# Fitting a minibinder to a plant regulator of Vps4

A phenylalanine in a loop of the target sits beside a stretch of helical surface where nonpolar side chains mingle with glutamates. The target is the Regulator of Vps4 activity in the MVB pathway protein from Lamiales, and the binder is a three-helix protein of 63 residues.

Target sequence: MLASLAISRIAIIKNLHTVKCSQAESDVIQLLKLGHQNQAIVRVEQVIKEQNILDAYVLIENYCYLLVERAEMVKNSRECPAELKETVSTLIFAASRCADFPELQEIRVLFTSKFGKEFAKSSVELENNCTVYPKMIQRFSTQQPSLESRQNLLKQIAKHNGITLQLDHDEVFDISNTVKQKDEQLHMHTSNE

Starting binder: MTREEIKEEFREAMEALRDRYAPGASDEDVEEFVDKMADAVESGSPFARLRVIIYMLLFILLN

Predicted structure:
Amino acid sequence: MLASLAISRIAIIKNLHTVKCSQAESDVIQLLKLGHQNQAIVRVEQVIKEQNILDAYVLIENYCYLLVERAEMVKNSRECPAELKETVSTLIFAASRCADFPELQEIRVLFTSKFGKEFAKSSVELENNCTVYPKMIQRFSTQQPSLESRQNLLKQIAKHNGITLQLDHDEVFDISNTVKQKDEQLHMHTSNE
Amino acid sequence: MTREEIKEEFREAMEALRDRYAPGASDEDVEEFVDKMADAVESGSPFARLRVIIYMLLFILLN
Repeated sequence: MLASLAISRIAIIKNLHTVKCSQAESDVIQLLKLGHQNQAIVRVEQVIKEQNILDAYVLIENYCYLLVERAEMVKNSRECPAELKETVSTLIFAASRCADFPELQEIRVLFTSKFGKEFAKSSVELENNCTVYPKMIQRFSTQQPSLESRQNLLKQIAKHNGITLQLDHDEVFDISNTVKQKDEQLHMHTSNE
Repeated sequence: MTREEIKEEFREAMEALRDRYAPGASDEDVEEFVDKMADAVESGSPFARLRVIIYMLLFILLN
């Protein structure tokens, strides 16, 4: 149909989402190489938050692809089609959280005009009966990531970079106290493991 | 790739989109969006691909 030809032209665009090492991840790697594991566990929270935003952009991209494939349905409908309610409401929600994304704001303005201010308001404010995809809400959440999530990511980063973490005597499960008071490097890195 | 080579690739795609979804759009309308797509590619932004897709969608919806 439409999408194959138009989408294949995008192949001349570099796949930039996968080639950029995030600055926050680089900071974590540097802290780990210096043996600053307590500082690394604090900094890895930023990596998780950045990854959530990148995952949100992947979702936005997939929803936009769907809308291109369903363009006739969108153009010909006065009310938002039931099949596309999740897609449209989720894009409106994401736009309301991405102030620095003017193209997405234009999409939000068009959908608000086309499908009505009440539908758009329910999507932005997450009213009862909204159809916003819950995982998109999670990706834009401001809640602190759990210690388990931070430790798991730190372990992955260390393993990928050939860094040995020293966990045999850490108070790993008392995170609120450990994270709040980080004065000095407390670990001696065991080399050559 | 030169900018004009980039634009020629996108022009073919946008003309196909016009024929299917926006037959009233002019050649100038198509060229405007092709320029925006070329700008996005030339920026080197990690979001260039997403911006191109959004421009295609905007073209369809505005016309």

All structures and outcomes here are computed rather than measured, so real binding may differ. Each mutant is made from, and compared with, the working design, meaning the best one so far.

## 1. E9Q and F10K

Together, E9Q and F10K in the binder's first helix are predicted to diminish binding sharply. E9 forms a salt bridge with target R9 and touches I12, while F10 rests against I13. Neither new side chain keeps a steady contact, and the binder shifts. Removing a charge pair and putting lysine beside a nonpolar residue could both be costly, but their effects cannot be separated.

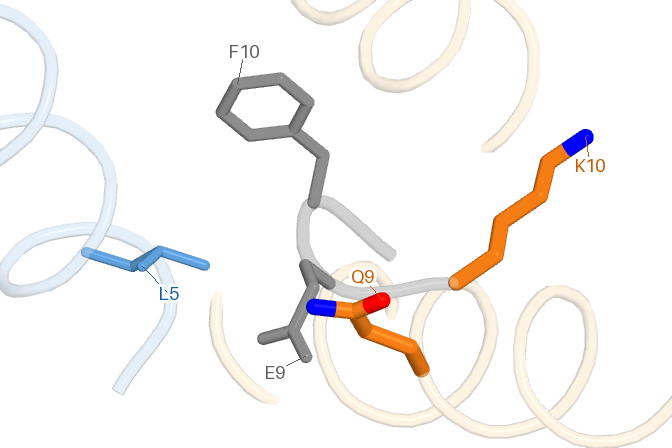
E9Q and F10K near target L5, with the old binder laid onto the new pose; old side chains are gray, new ones orange and target residues blue. In every panel, a dashed line is a polar contact in that particular model; some don't hold up in repeat predictions, and the text doesn't count them.

## 2. I54H

With I54H, in the third helix, the binder is far less likely to bind, by the model. Isoleucine lies against target F101, E103 and I107. The mutant has no reliable placement, so its contacts cannot be read. A polar, rigid ring probably suits this largely nonpolar spot poorly.

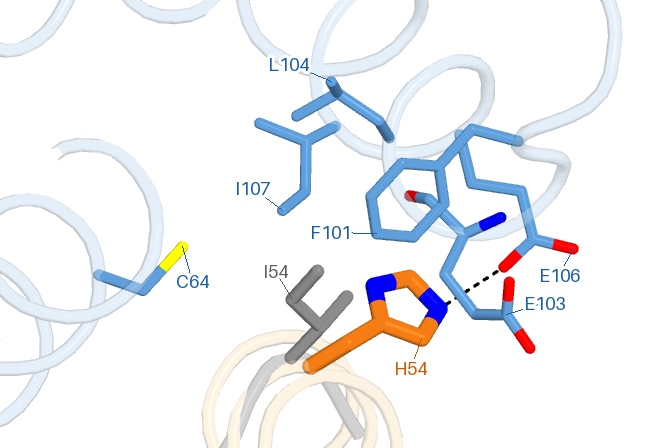
I54H with target C64, F101, E103, L104, E106 and I107.

## 3. L57W

L57W, a turn further along, is predicted to diminish binding. Leucine meets target C64, L67, V68 and I107. Tryptophan gives up C64 and reaches A71, V74 and F111, while contacts with target R9, I10 and I12 loosen elsewhere. The larger ring may disturb how the whole binder sits.

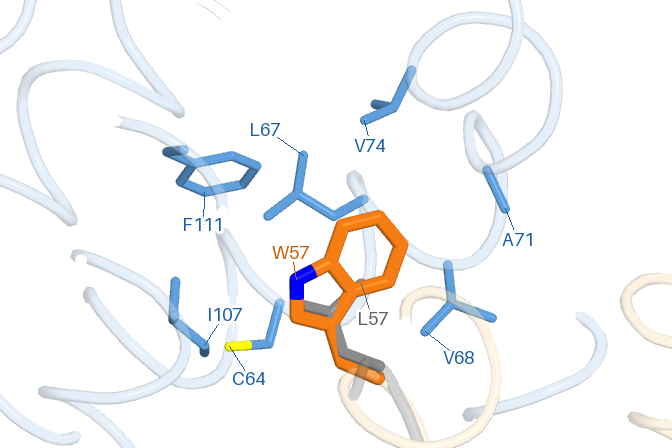
L57W among target C64, L67, V68, A71, V74, I107 and F111.

## 4. I60D

The model makes binding much less likely after I60D, near the end of the third helix. Isoleucine touches target A71, and its backbone hydrogen-bonds to K75. Aspartate keeps that bond and adds a salt bridge to K75, but loses A71, as does binder Y21. The charge pair apparently cannot repay the lost nonpolar packing.

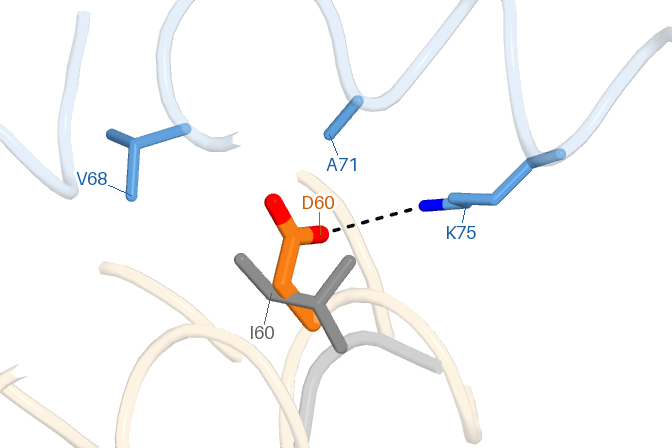
I60D beside target V68, A71 and K75.

## 5. A16E and L58R

Combining A16E and L58R leaves predicted binding about the same. In the first helix, A16 has no steady partner and glutamate only grazes target L5. In the third, L58 lies against target E106 and I107; arginine loses I107 but forms a salt bridge with E106. This may be an even trade, though the pairing obscures each replacement's effect. Neither is kept.

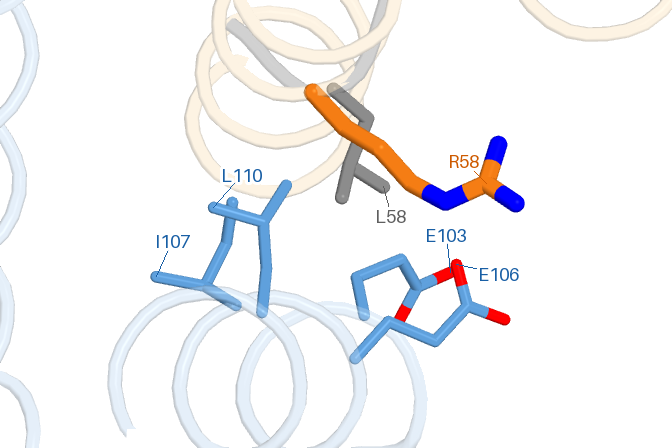
L58R with target E103, E106, I107 and L110.

## 6. Y21H

Y21H, at the end of the first helix, is predicted to boost binding. Both rings rest against target A71 and E72, with a backbone hydrogen bond to K75. Histidine adds a hydrogen bond to E72, which plausibly explains the gain despite a few lost contacts elsewhere. H21 joins the working design.

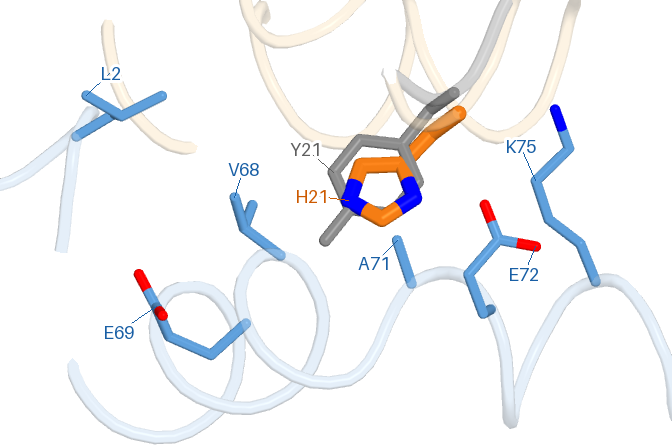
Y21H with target L2, V68, E69, A71, E72 and K75.

## 7. P46L

P46L, in the loop before the third helix, makes no appreciable difference to predicted binding. Proline and leucine both merely brush target K14, L16 and V19, so the added bulk seems to find nothing to fill. Proline stays.

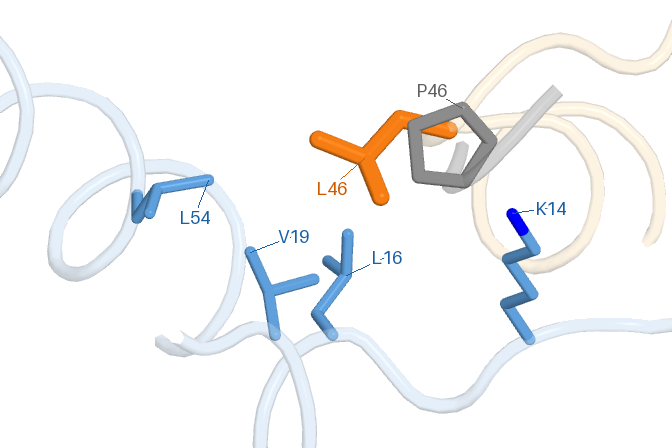
P46L near target K14, L16, V19 and L54.

## 8. I6V and E9M

With I6V and E9M in the first helix, the binder is about as likely to bind, by the model. Valine loses isoleucine's faint contact with target I10 and I12. Methionine gives up the salt bridge to target R9, but lies along R9 and I12 and makes a backbone hydrogen bond to R9. The salt bridge thus looks replaceable, and may not alone explain the first mutant. The working design is unchanged.

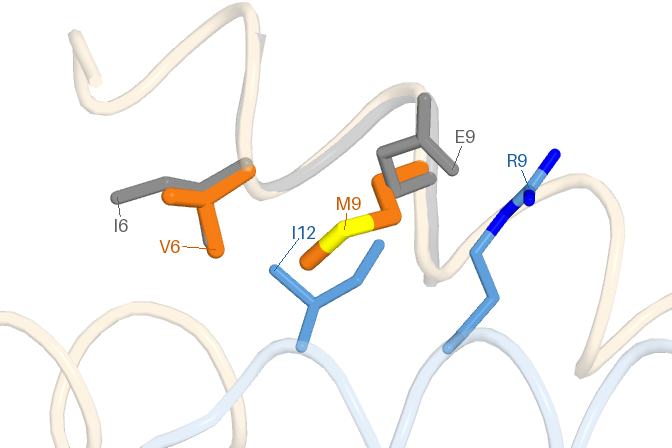
I6V and E9M with target R9 and I12, the old binder laid onto the new pose.

## 9. A22G and I60H

The pair A22G and I60H is predicted to diminish binding. Glycine, in the loop after the first helix, loses alanine's light touch on target K75. In the working design I60 lies against target V68, A71 and K75; histidine keeps V68 and A71 and bonds to K75 through its backbone. Meanwhile, binder H21 loses A71 and its own bond to K75. Either a looser loop or a more polar residue 60 could be responsible.

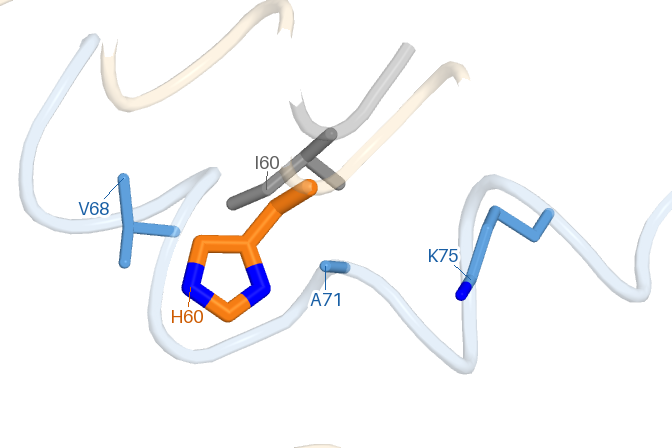
I60H beside target V68, A71 and K75.

## 10. A16E and I53V

Binding becomes more likely, by the model, with A16E and I53V. Glutamate settles against target L2, which alanine only skims, presumably using its nonpolar stem. In the third helix, the smaller valine keeps target C64 and Y65 but releases E61, perhaps easing a tight fit. Neither can take sole credit, and both are carried forward.

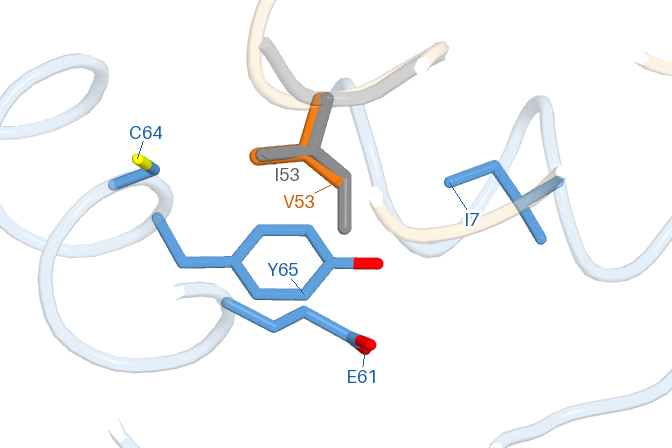
I53V with target I7, E61, C64 and Y65.

## 11. A13L

Predicted binding holds steady with A13L, midway along the first helix. Alanine lightly touches target L2 and A6, whereas leucine presses against A6 and R9. Binder M1 and E9 lose target I10, however, and E16 trades L2 for L5. The contacts seem redistributed rather than improved, and alanine stays.

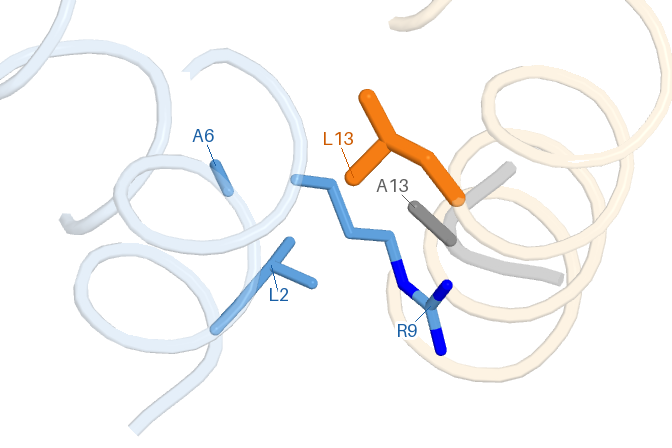
A13L with target L2, A6 and R9.

## 12. R20A

R20A, late in the first helix, has little effect on predicted binding. Arginine's starting salt bridge to target E72 has by now faded to a glancing contact, and alanine just brushes target M1 and E72. Binder E16 also loses target L2, suggesting that neither this contact nor the arginine is essential. The replacement is not adopted.

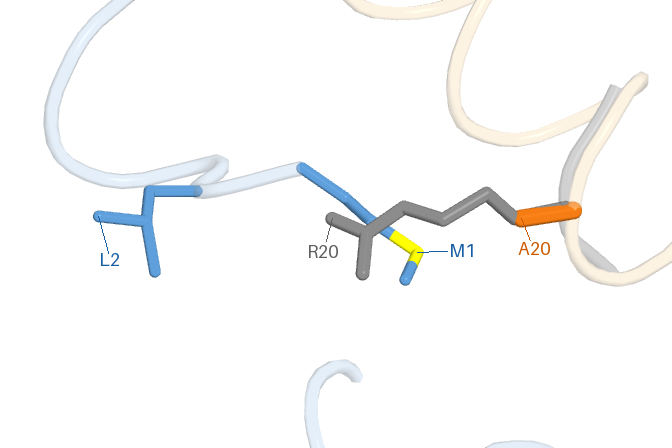
R20A near target M1 and L2.

## 13. H21Y and V53I

H21Y and V53I, which restore the starting residues, are predicted to diminish binding. Tyrosine keeps target A71, E72 and K75 but lacks histidine's hydrogen bond to E72. Isoleucine touches target E61 again, alongside C64 and Y65. The result agrees with the earlier preference for histidine but does not isolate valine's contribution.

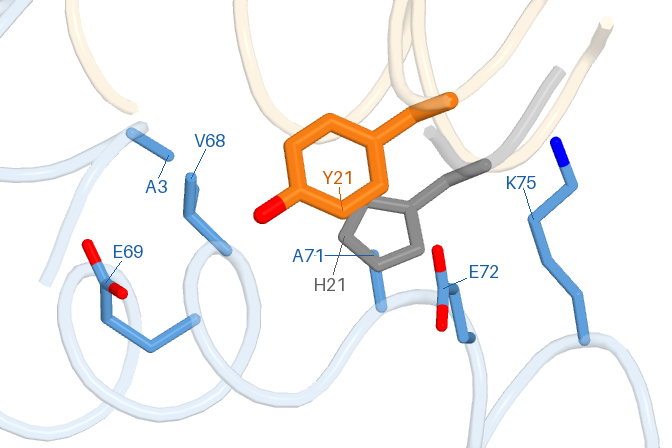
H21Y with target A3, V68, E69, A71, E72 and K75.

## 14. E9L and I60D

A binder carrying E9L and I60D is much less likely to bind, by the model. Before the change, E9 pairs with target R9 and touches I10, while I60 covers V68, A71 and K75. Afterwards the model cannot place the binder with confidence. I60D is the likelier cause, since it was damaging alone, although leucine may contribute.

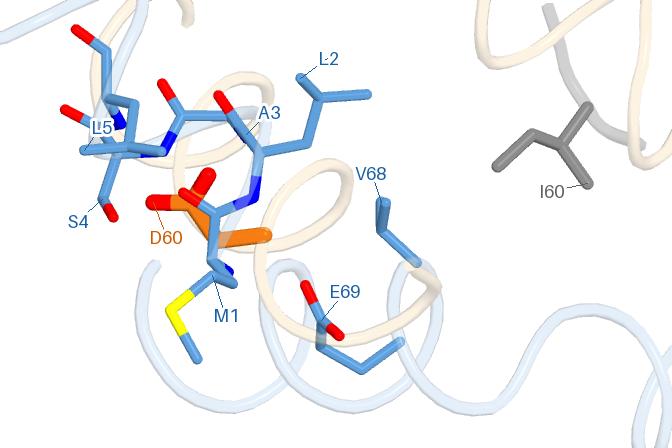
I60D with target M1, L2, A3, S4, L5, V68 and E69, the mutant laid onto the earlier design's pose.

## 15. I54M

I54M, in the third helix, is predicted to boost binding. Methionine keeps isoleucine's contacts with target F101, E103 and I107 and also reaches L104. Nearby, binder P46 and R49 gain backbone hydrogen bonds to target L16 and K14, though R49 loses its bond to Y65. A flexible, nonpolar chain probably follows this surface better than branched isoleucine or polar histidine. M54 enters the working design.

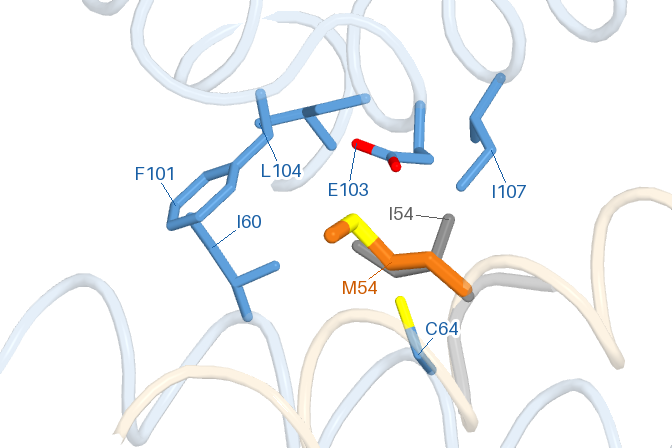
I54M among target I60, C64, F101, E103, L104 and I107.

## 16. I6V

On its own, I6V near the start of the first helix leaves predicted binding essentially unchanged. Both side chains touch target I10, so the extra carbon appears to matter little. Isoleucine is retained.

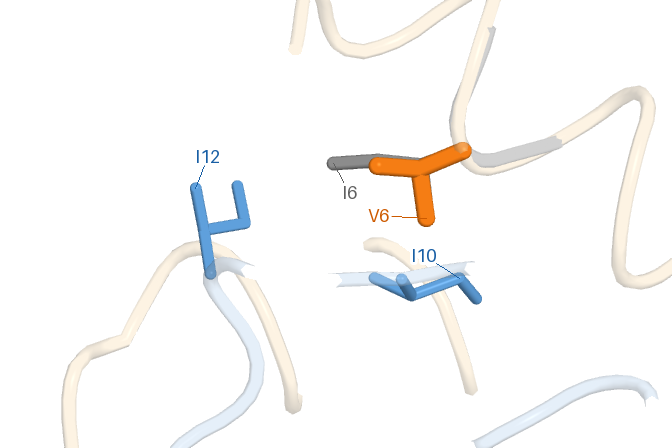
I6V with target I10 and I12.

## What this target wants from a binder

The best design carries A16E, Y21H, I53V and I54M, and is predicted to bind far better than the starting one.

Final binder: MTREEIKEEFREAMEELRDRHAPGASDEDVEEFVDKMADAVESGSPFARLRVVMYMLLFILLN

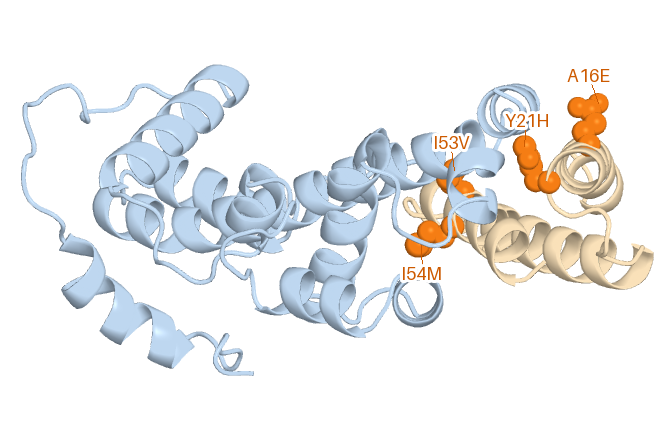
The final complex, with the target pale blue, the binder pale orange and side chains that differ from the start as orange spheres.

The predictions favor an interface built on the binder's third helix, with nonpolar side chains of moderate size. Methionine at 54 fits among target F101, L104 and I107, leucine at 57 meets C64, L67 and I107, and isoleucine at 60 covers V68 and A71. Valine at 53 suits target C64 and Y65, though its gain comes together with glutamate at 16. Binder L50, L61 and L62 extend this strip, and R49 and R51 pair with target E61 and E103, but none of these is tested by replacement.

In the first helix, the predictions favor histidine over tyrosine at 21, beside target E72. That hydrogen bond is not seen in the final model, so the explanation remains tentative. Binder positions 6, 13, 20 and 46 tolerate the replacements tried.

The model argues against histidine at 54, tryptophan at 57 and aspartate at 60, and against the pairs E9Q with F10K and A22G with I60H. On this surface, it favors preserving a close nonpolar fit over adding bulk or a salt bridge at that fit's expense.